# Substitutions in a nanobody directed at a CopG family protein

The surface covered by this binder is a mostly helical stretch of a bacterial ribbon-helix-helix protein of the CopG family, where charged side chains lie among small nonpolar and aromatic ones. The binder is a 125-residue nanobody (VHH).

Target sequence: MAPTSTMTIRLPVDILNRLAELARSTDRSKSYLATKAIEEYVVAQEWQIKAIEEAIREAEAPGAVFHDHADVVARMRRKIAAKKE

Starting nanobody sequence: QVQLVESGGGSVQAGGSLRLSCAASGQTHDISRFGWFRQAPGKEREGVAALGVLFGFPYYADSVKGRFTVSLDNAKNTVYLQMNSLKPEDTALYYCAALEPALGGPLPESSYDYWGQGTQVTVSA

This is the structural model for those sequences.
Amino acid sequence: MAPTSTMTIRLPVDILNRLAELARSTDRSKSYLATKAIEEYVVAQEWQIKAIEEAIREAEAPGAVFHDHADVVARMRRKIAAKKE
Amino acid sequence: QVQLVESGGGSVQAGGSLRLSCAASGQTHDISRFGWFRQAPGKEREGVAALGVLFGFPYYADSVKGRFTVSLDNAKNTVYLQMNSLKPEDTALYYCAALEPALGGPLPESSYDYWGQGTQVTVSA
Repeated sequence: MAPTSTMTIRLPVDILNRLAELARSTDRSKSYLATKAIEEYVVAQEWQIKAIEEAIREAEAPGAVFHDHADVVARMRRKIAAKKE
Repeated sequence: QVQLVESGGGSVQAGGSLRLSCAASGQTHDISRFGWFRQAPGKEREGVAALGVLFGFPYYADSVKGRFTVSLDNAKNTVYLQMNSLKPEDTALYYCAALEPALGGPLPESSYDYWGQGTQVTVSA
């Protein structure tokens, strides 16, 4: 059982009401639905951050040979695009 | 519990395409993410692709980006892996996996709770 803690957030009333309707129609709690949305968001964001960090490490690697700025930028663009697909 | 059954494997020549399917059954409503893994002879099993169920966010290993596409058909509870521009190094036993709690990264196999038995993909030169 993973450890848990509490966070309190303030939502626009319209969004909260729509979340409550989704909770009823899926037979789930509002907290369950919110938790799942936050988990997926966090995992996706961490994935994108990792792709950026890897591109930076490749550009700074010992023995790396860069002929100009355009070459470095092209490598980073390819790396970022590949992670997003 | 959740059962996963892969299908669609086979033999193709390099440059060809295959689409793998993974039918999920049982208590599927709590699944948060599906993953595709592969294991080539003499190598460790590696994550190939994954898909978050709620928002449909896809994850790919560097070796398959631009060639493979993961997708989900909610009506059929079926996850697909479209594999294009196949190479001999893609030859492997391919597994479908599923995860209820959204812990850990998208590609490590230790993140996944449920596994299929695998379907063979062979790519000849």

Every structure and binding outcome here is computed, not measured. Numbering is sequential along each chain and follows no antibody scheme. Target residues are labeled as such, and all others belong to the nanobody, whose binding loops are CDR1, CDR2 and CDR3. Each design is compared with the parent sequence, the best one so far.

1. The predicted binding call for Phe55Leu/Pro101Thr/Gly105Glu is a gain. In CDR2, Leu55 keeps the phenylalanine's packing against target Ala37 and Glu40 and its backbone hydrogen bond to the latter. In CDR3, Thr101 gives up a glancing contact with target Lys36, while Glu105 forms a salt bridge to target Lys50 where glycine had no steady partner. The charge pair plausibly helps, although its effect is not isolated. All three substitutions are carried forward.

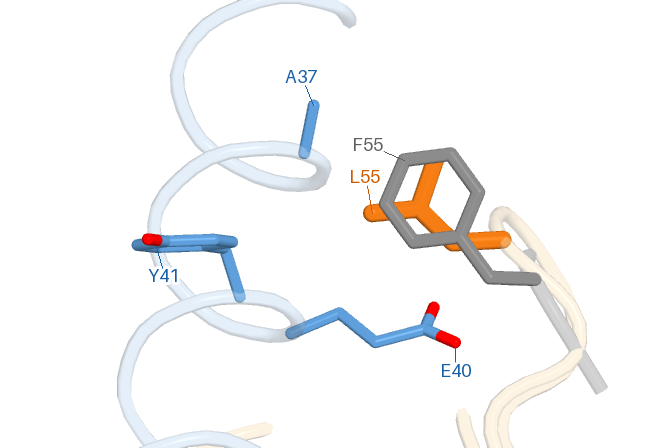
Phe55Leu beside target Ala37, Glu40 and Tyr41, with the old side chain gray, the new one orange and target residues blue. Here and below, any dashes link polar atoms that lie close in one sampled model; the text follows the consensus of the predictions, so the two can differ.

2. Given Gly52Ser/Leu54Ser/Leu107Arg, predicted binding drops sharply. In the parent sequence, Gly52 grazes target Glu40, Leu54 rests against target Lys36 and Ala37, and Leu107 of CDR3 lies on target Trp47. The variant cannot be placed reliably, so its contacts are unknown. Exchanging both leucines for polar residues may remove useful nonpolar packing.

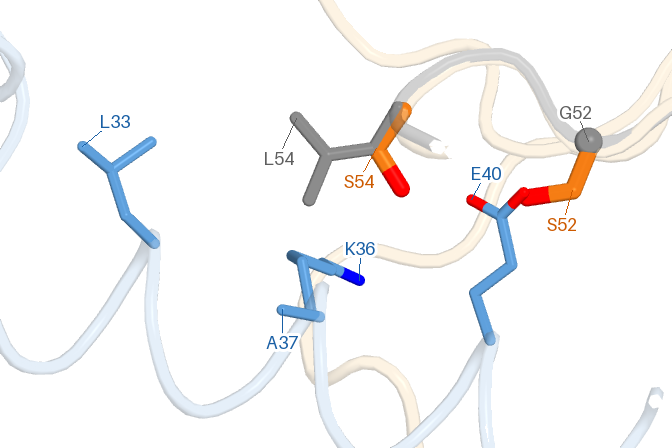
Leu54Ser and Gly52Ser, overlaid on the parent pose, near target Leu33, Lys36, Ala37 and Glu40.

3. Modeling suggests that, upon Val53Asn/Leu107Val, the binder loses much of its affinity. Val53 only brushes target Glu40 in the parent sequence, whereas Leu107 sits against target Trp47. No dependable complex emerges. The shorter valine may fail to reach the indole ring, though Asn53 could also be responsible.

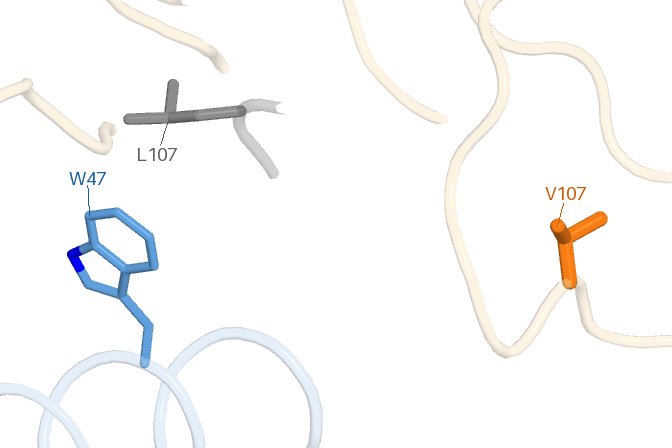
Leu107Val, overlaid on the parent pose, beside target Trp47.

4. Leu54His renders the binder more potent in predicted binding. Histidine keeps the packing on target Lys36 and the backbone hydrogen bond to target Glu40 but leaves target Ala37, and neighboring Leu55 now reaches target Tyr41. The gain belongs to this single substitution, perhaps because the flat, polar ring lets CDR2 settle better against the helix. His54 joins the parent sequence.

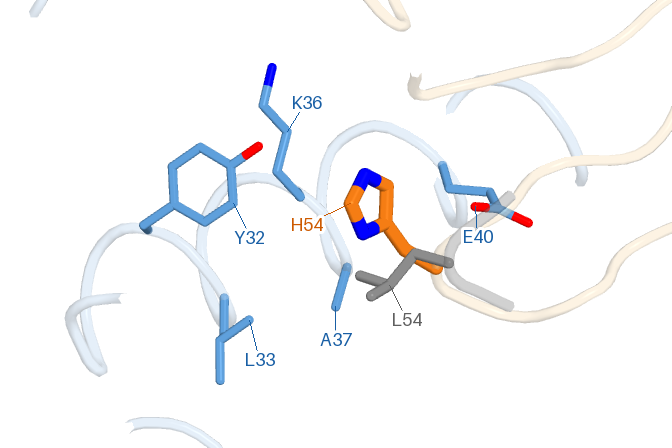
Leu54His among target Tyr32, Leu33, Lys36, Ala37 and Glu40.

5. The Val53Thr/Pro58Thr/Leu103Ile variant gains predicted affinity. Thr53 stays at the fringe of target Glu40, and Ile103 in CDR3 lies against target Glu39 as leucine did. Unlike proline, Thr58 hydrogen-bonds to the backbone of target Glu85, which Tyr60 also now touches. However, His29 loses its packing on target Arg28, and Lys65 approaches the like charge of target Lys83. The added contacts may help, but they involve the target's C-terminus, and chain ends are often mobile. All three substitutions are kept.

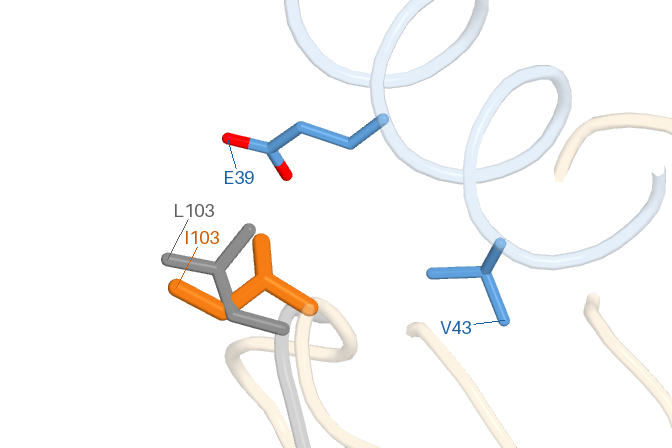
Leu103Ile beside target Glu39 and Val43.

6. Computationally, the binder carrying Phe57Trp/Tyr59Ser/Ile103Trp binds very unfavorably compared with the parent sequence. Beforehand, Phe57 covers target Glu40 and Ala44, Tyr59 spans target Val43, Ala44 and Trp47, and Ile103 meets target Glu39. The variant has no trustworthy pose. Serine probably cannot replace the broad tyrosine ring, and the tryptophans may crowd the interface.

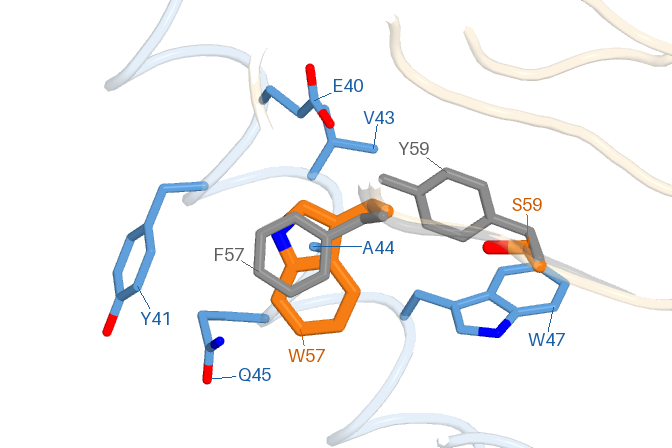
Tyr59Ser and Phe57Trp, overlaid on the parent pose, near target Glu40, Val43, Ala44 and Trp47.

7. For Ser32Gln/His54Glu/Gly56Asn, the computed call is a large loss. Ser32 in CDR1 lightly touches target Lys36 and Glu40 in the parent sequence, while His54 and Gly56 make backbone hydrogen bonds to that glutamate. The new arrangement is uncertain. Glu54 may be repelled by target Glu40, and Asn56 may disturb a turn that suits glycine.

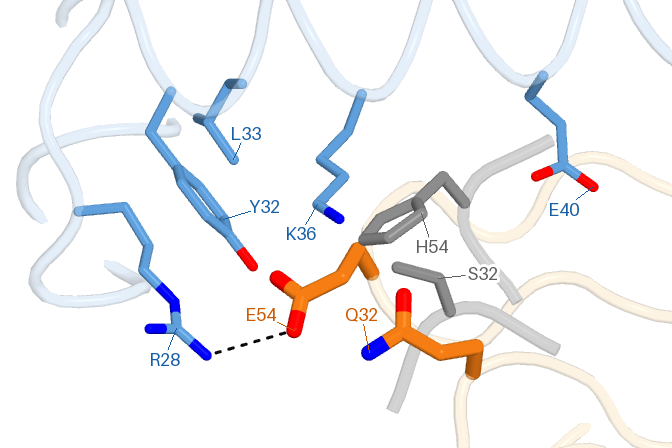
His54Glu and Ser32Gln near target Arg28, Tyr32, Lys36 and Glu40.

8. With His54Leu/Leu55Phe, modeled binding falls steeply. Both positions return to their starting residues. Leu54 regains target Ala37, but Phe55 lacks the contact with target Tyr41, and Phe57 loses its backbone hydrogen bond to target Glu40. Hydrogen bonds from Ser32 and Glu100 to target Lys36 apparently do not compensate. The result agrees with the preference for histidine in design 4.

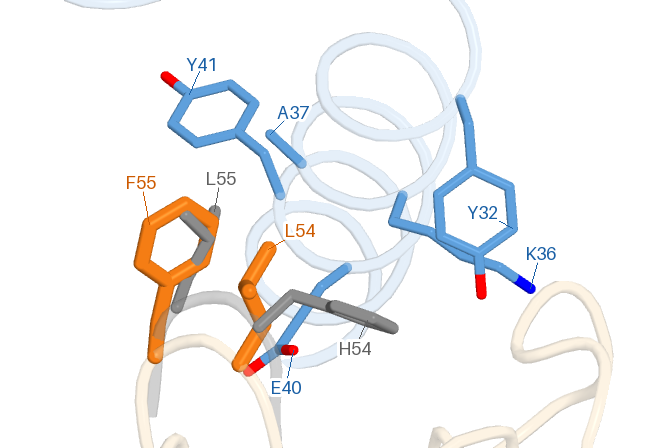
Leu55Phe and His54Leu beside target Lys36, Ala37, Glu40 and Tyr41.

9. Upon Arg33Tyr/Phe57Asn/Ala102Met, modeling suggests a large loss of affinity. Tyr33, like arginine, only skims the target. Asn57 retains the backbone bond to target Glu40 and trades packing there for another hydrogen bond. Met102 lies against target Glu39 and Glu40, whereas alanine merely grazed target Val43. Meanwhile Tyr59 loses target Val43, and packing near the target's C-terminus recedes. The larger residues at 33 and 102 may displace better contacts than they create.

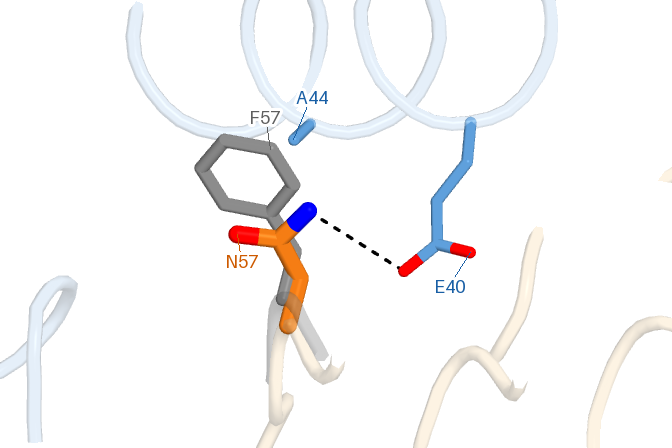
Phe57Asn beside target Glu40 and Ala44.

10. Tyr59Arg/Ile103Thr/Pro106Ser is predicted to make the binder far less potent at binding. In the parent sequence, Tyr59 and Pro106 both press on target Val43 and Trp47, with Ile103 on target Glu39. The variant's placement is unreliable, but all three replacements are more polar and probably cover this largely nonpolar patch poorly.

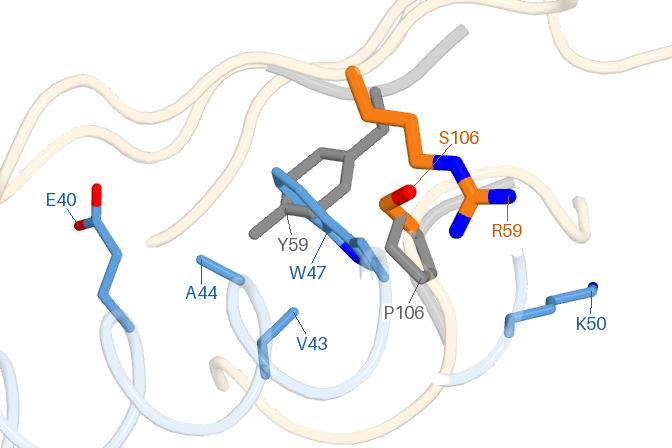
Tyr59Arg and Pro106Ser near target Val43, Ala44, Trp47 and Lys50.

11. The Thr53Phe/Phe57Gln variant loses a great deal of predicted affinity. Thr53 scarcely reaches target Glu40, while Phe57 both packs against it and bonds to it through the backbone. With no convincing pose for the variant, the cause remains open. One possibility is that a bulky ring at 53 distorts CDR2.

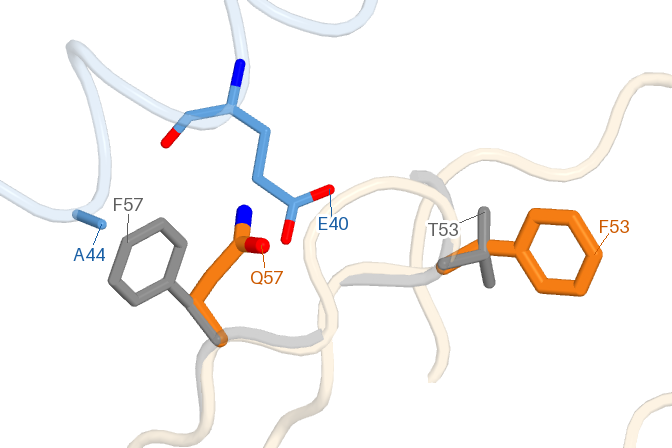
Phe57Gln and Thr53Phe, overlaid on the parent pose, beside target Glu40 and Ala44.

12. In the computed comparison, the binder carrying Phe57Ser/Leu99Val binds more favorably than the parent sequence. Ser57 gives up target Ala44 but keeps the packing and backbone bond at target Glu40, and adds a hydrogen bond to it. Position 99 has no steady target contact before or after, and Tyr60 leaves target Glu85. A small hydroxyl suits a carboxylate, yet Asn57 also added such a bond in design 9, so that bond alone does not ensure a gain. Val99 could contribute indirectly, and both substitutions are carried forward.

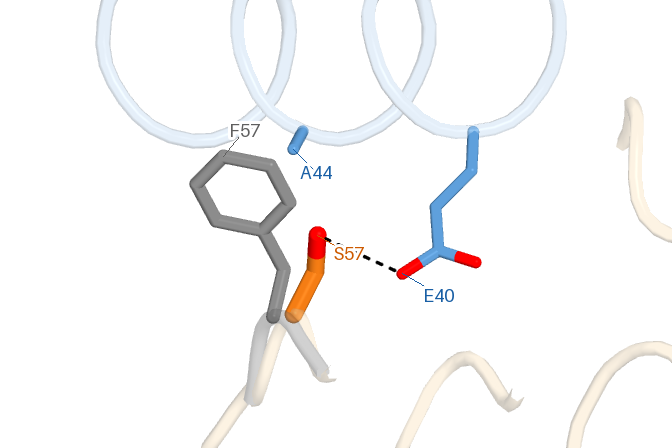
Phe57Ser beside target Glu40 and Ala44.

13. The modeled binding call for His54Val/Tyr59Met is a loss. Val54 keeps the histidine's contacts and adds target Ala37, resembling the earlier leucine. Met59 holds target Trp47 but no longer reaches target Val43 or Ala44. A flexible chain seems to cover less than the aromatic ring, though either substitution could carry the cost.

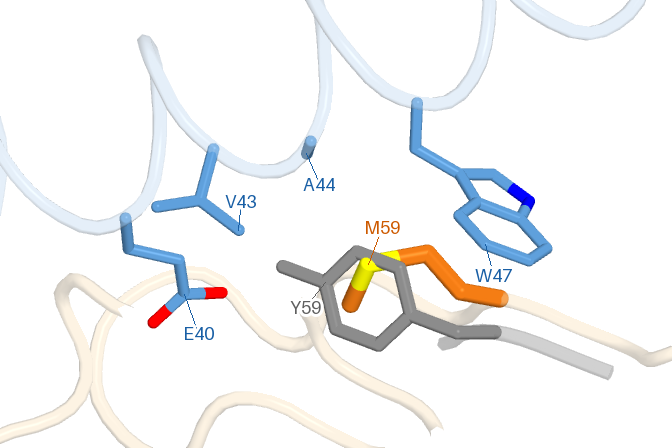
Tyr59Met among target Glu40, Val43, Ala44 and Trp47.

14. Given Thr53Leu/Ala102Tyr, expected binding drops markedly. Both original residues have only marginal contacts. Leu53 now makes a backbone hydrogen bond to target Glu40, and Tyr102 spreads over target Glu39, Glu40 and Val43. These added contacts do not explain the loss. As in design 9, a large residue at 102 might shield the target's carboxylates from water at a cost.

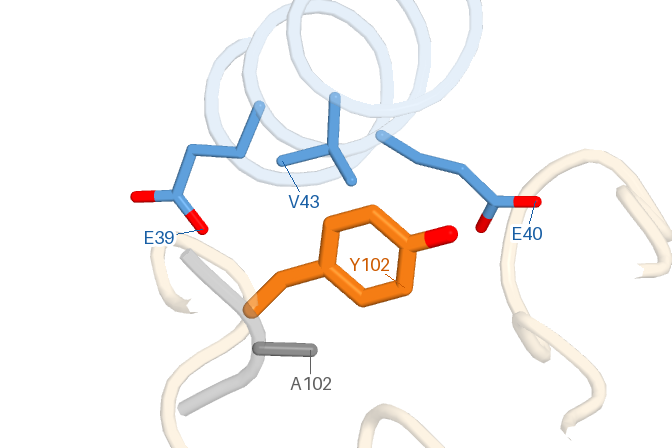
Ala102Tyr beside target Glu39, Glu40 and Val43.

15. Modeling suggests that Arg33Ala/Gly52Tyr/His54Asn costs the binder much of its affinity. In the parent sequence, Arg33 and Gly52 just reach target Val43 and Glu40, respectively, and His54 rests on target Lys36. No reliable geometry is found for the variant. Tyrosine may not fit where glycine sits, and the favored histidine is also removed.

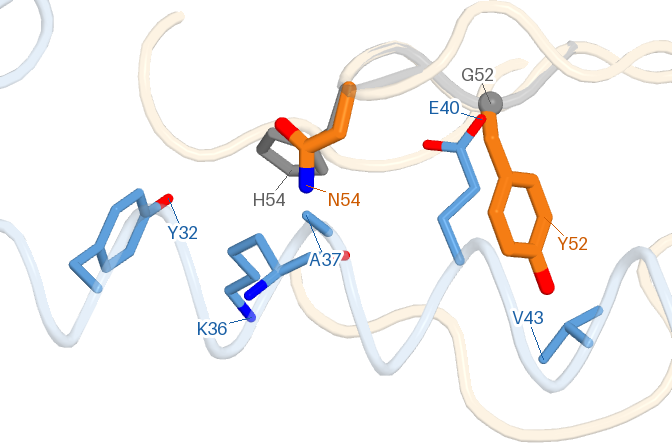
His54Asn and Gly52Tyr, overlaid on the parent pose, near target Lys36, Ala37, Glu40 and Val43.

16. His54Val/Ile103Leu renders the binder less potent in modeled binding. Val54 again adds target Ala37, Leu103 preserves the contact with target Glu39, and Asp62 gains a salt bridge to target Lys79. The contacts offer no clear cause. However, designs 4, 8 and 13 are also consistent with histidine suiting position 54 better than an aliphatic residue.

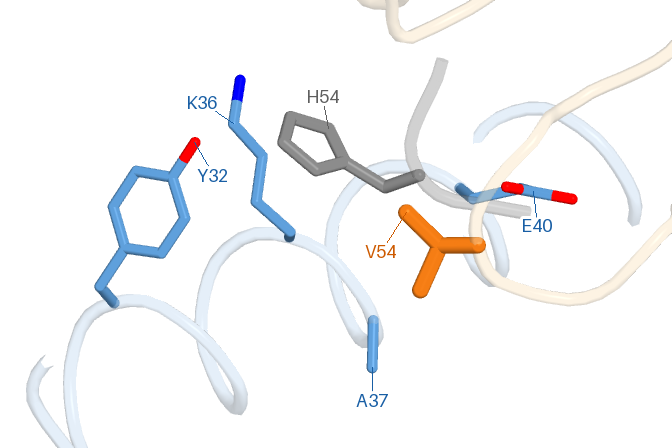
His54Val among target Tyr32, Lys36, Ala37 and Glu40.

17. The Gly52Pro/Tyr59His variant suffers a large loss of predicted affinity. Its contacts cannot be assigned with confidence. Proline restricts the backbone and may reshape CDR2 near target Glu40. Histidine, smaller and more polar than tyrosine, may cover target Val43, Ala44 and Trp47 less well.

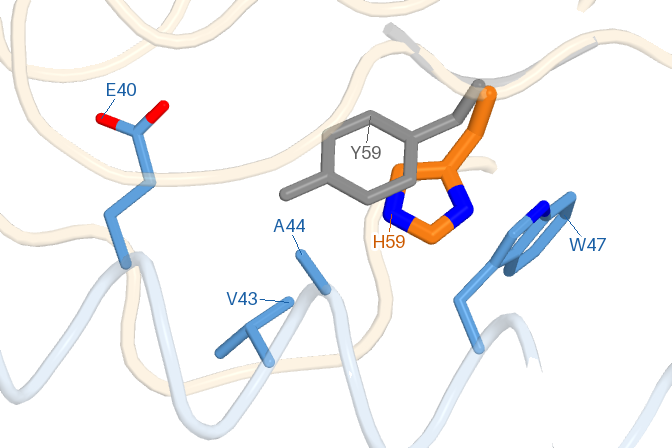
Tyr59His, overlaid on the parent pose, near target Glu40, Val43, Ala44 and Trp47.

18. Computationally, the binder carrying Leu107Pro binds far less favorably than the parent sequence. Replacing the leucine that lies on target Trp47 is enough by itself to leave the complex without a credible pose. Proline may remove that packing, bend CDR3, or both. The losses with arginine and valine here, although accompanied by other substitutions, fit a preference for leucine.

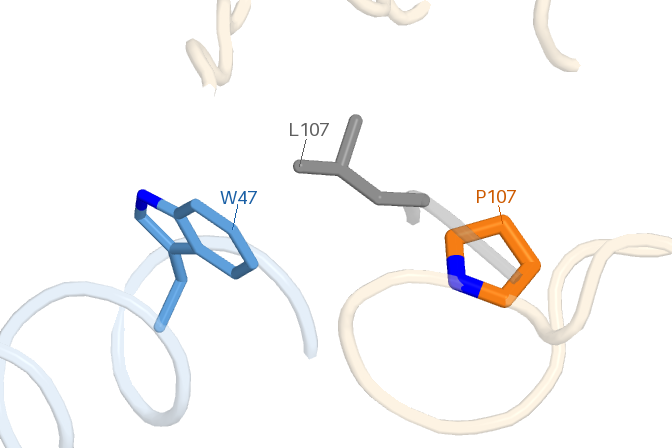
Leu107Pro, overlaid on the parent pose, beside target Trp47.

The best sequence overall is design 12, which has a confidently modeled interface and is predicted to bind far better than the starting nanobody. It carries Val53Thr/Leu54His/Phe55Leu/Phe57Ser/Pro58Thr/Leu99Val/Pro101Thr/Leu103Ile/Gly105Glu.

Final sequence: QVQLVESGGGSVQAGGSLRLSCAASGQTHDISRFGWFRQAPGKEREGVAALGTHLGSTYYADSVKGRFTVSLDNAKNTVYLQMNSLKPEDTALYYCAAVETAIGEPLPESSYDYWGQGTQVTVSA

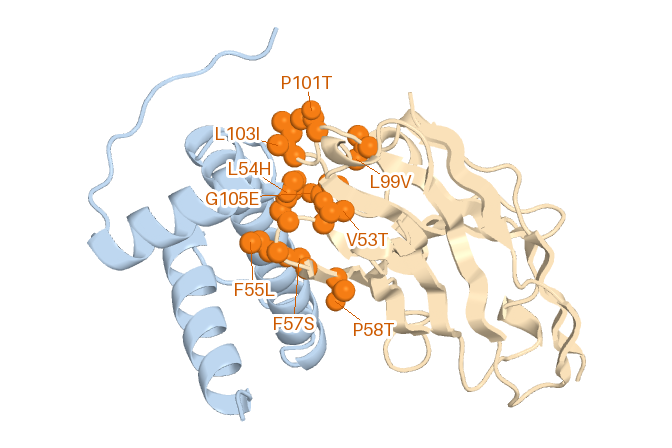
The whole final complex, with the target pale blue, the binder pale orange and side chains that differ from the start as orange spheres.

The predictions favor a binder that serves two neighboring sites. At target Glu40, CDR2 supplies backbone hydrogen bonds from positions 54 through 57. The preferred loop has histidine at 54 against target Lys36, leucine at 55 against target Ala37 and Tyr41, glycine at 56 and a small hydrogen-bonding serine at 57. The nonpolar patch of target Val43, Ala44 and Trp47 is best covered by aromatic Tyr59 with nonpolar Pro106 and Leu107. Ile103 rests on target Glu39, and acidic Asp30 and Glu105 pair with target Arg28 and Lys50 at the edges.

The predictions disfavor designs that enlarge positions 52 or 102, put a bulky residue at 53, or replace His54, Tyr59 or Leu107, even when new contacts appear. Only positions 54 and 107 are tested alone, so the other preferences are inferred from combined substitutions.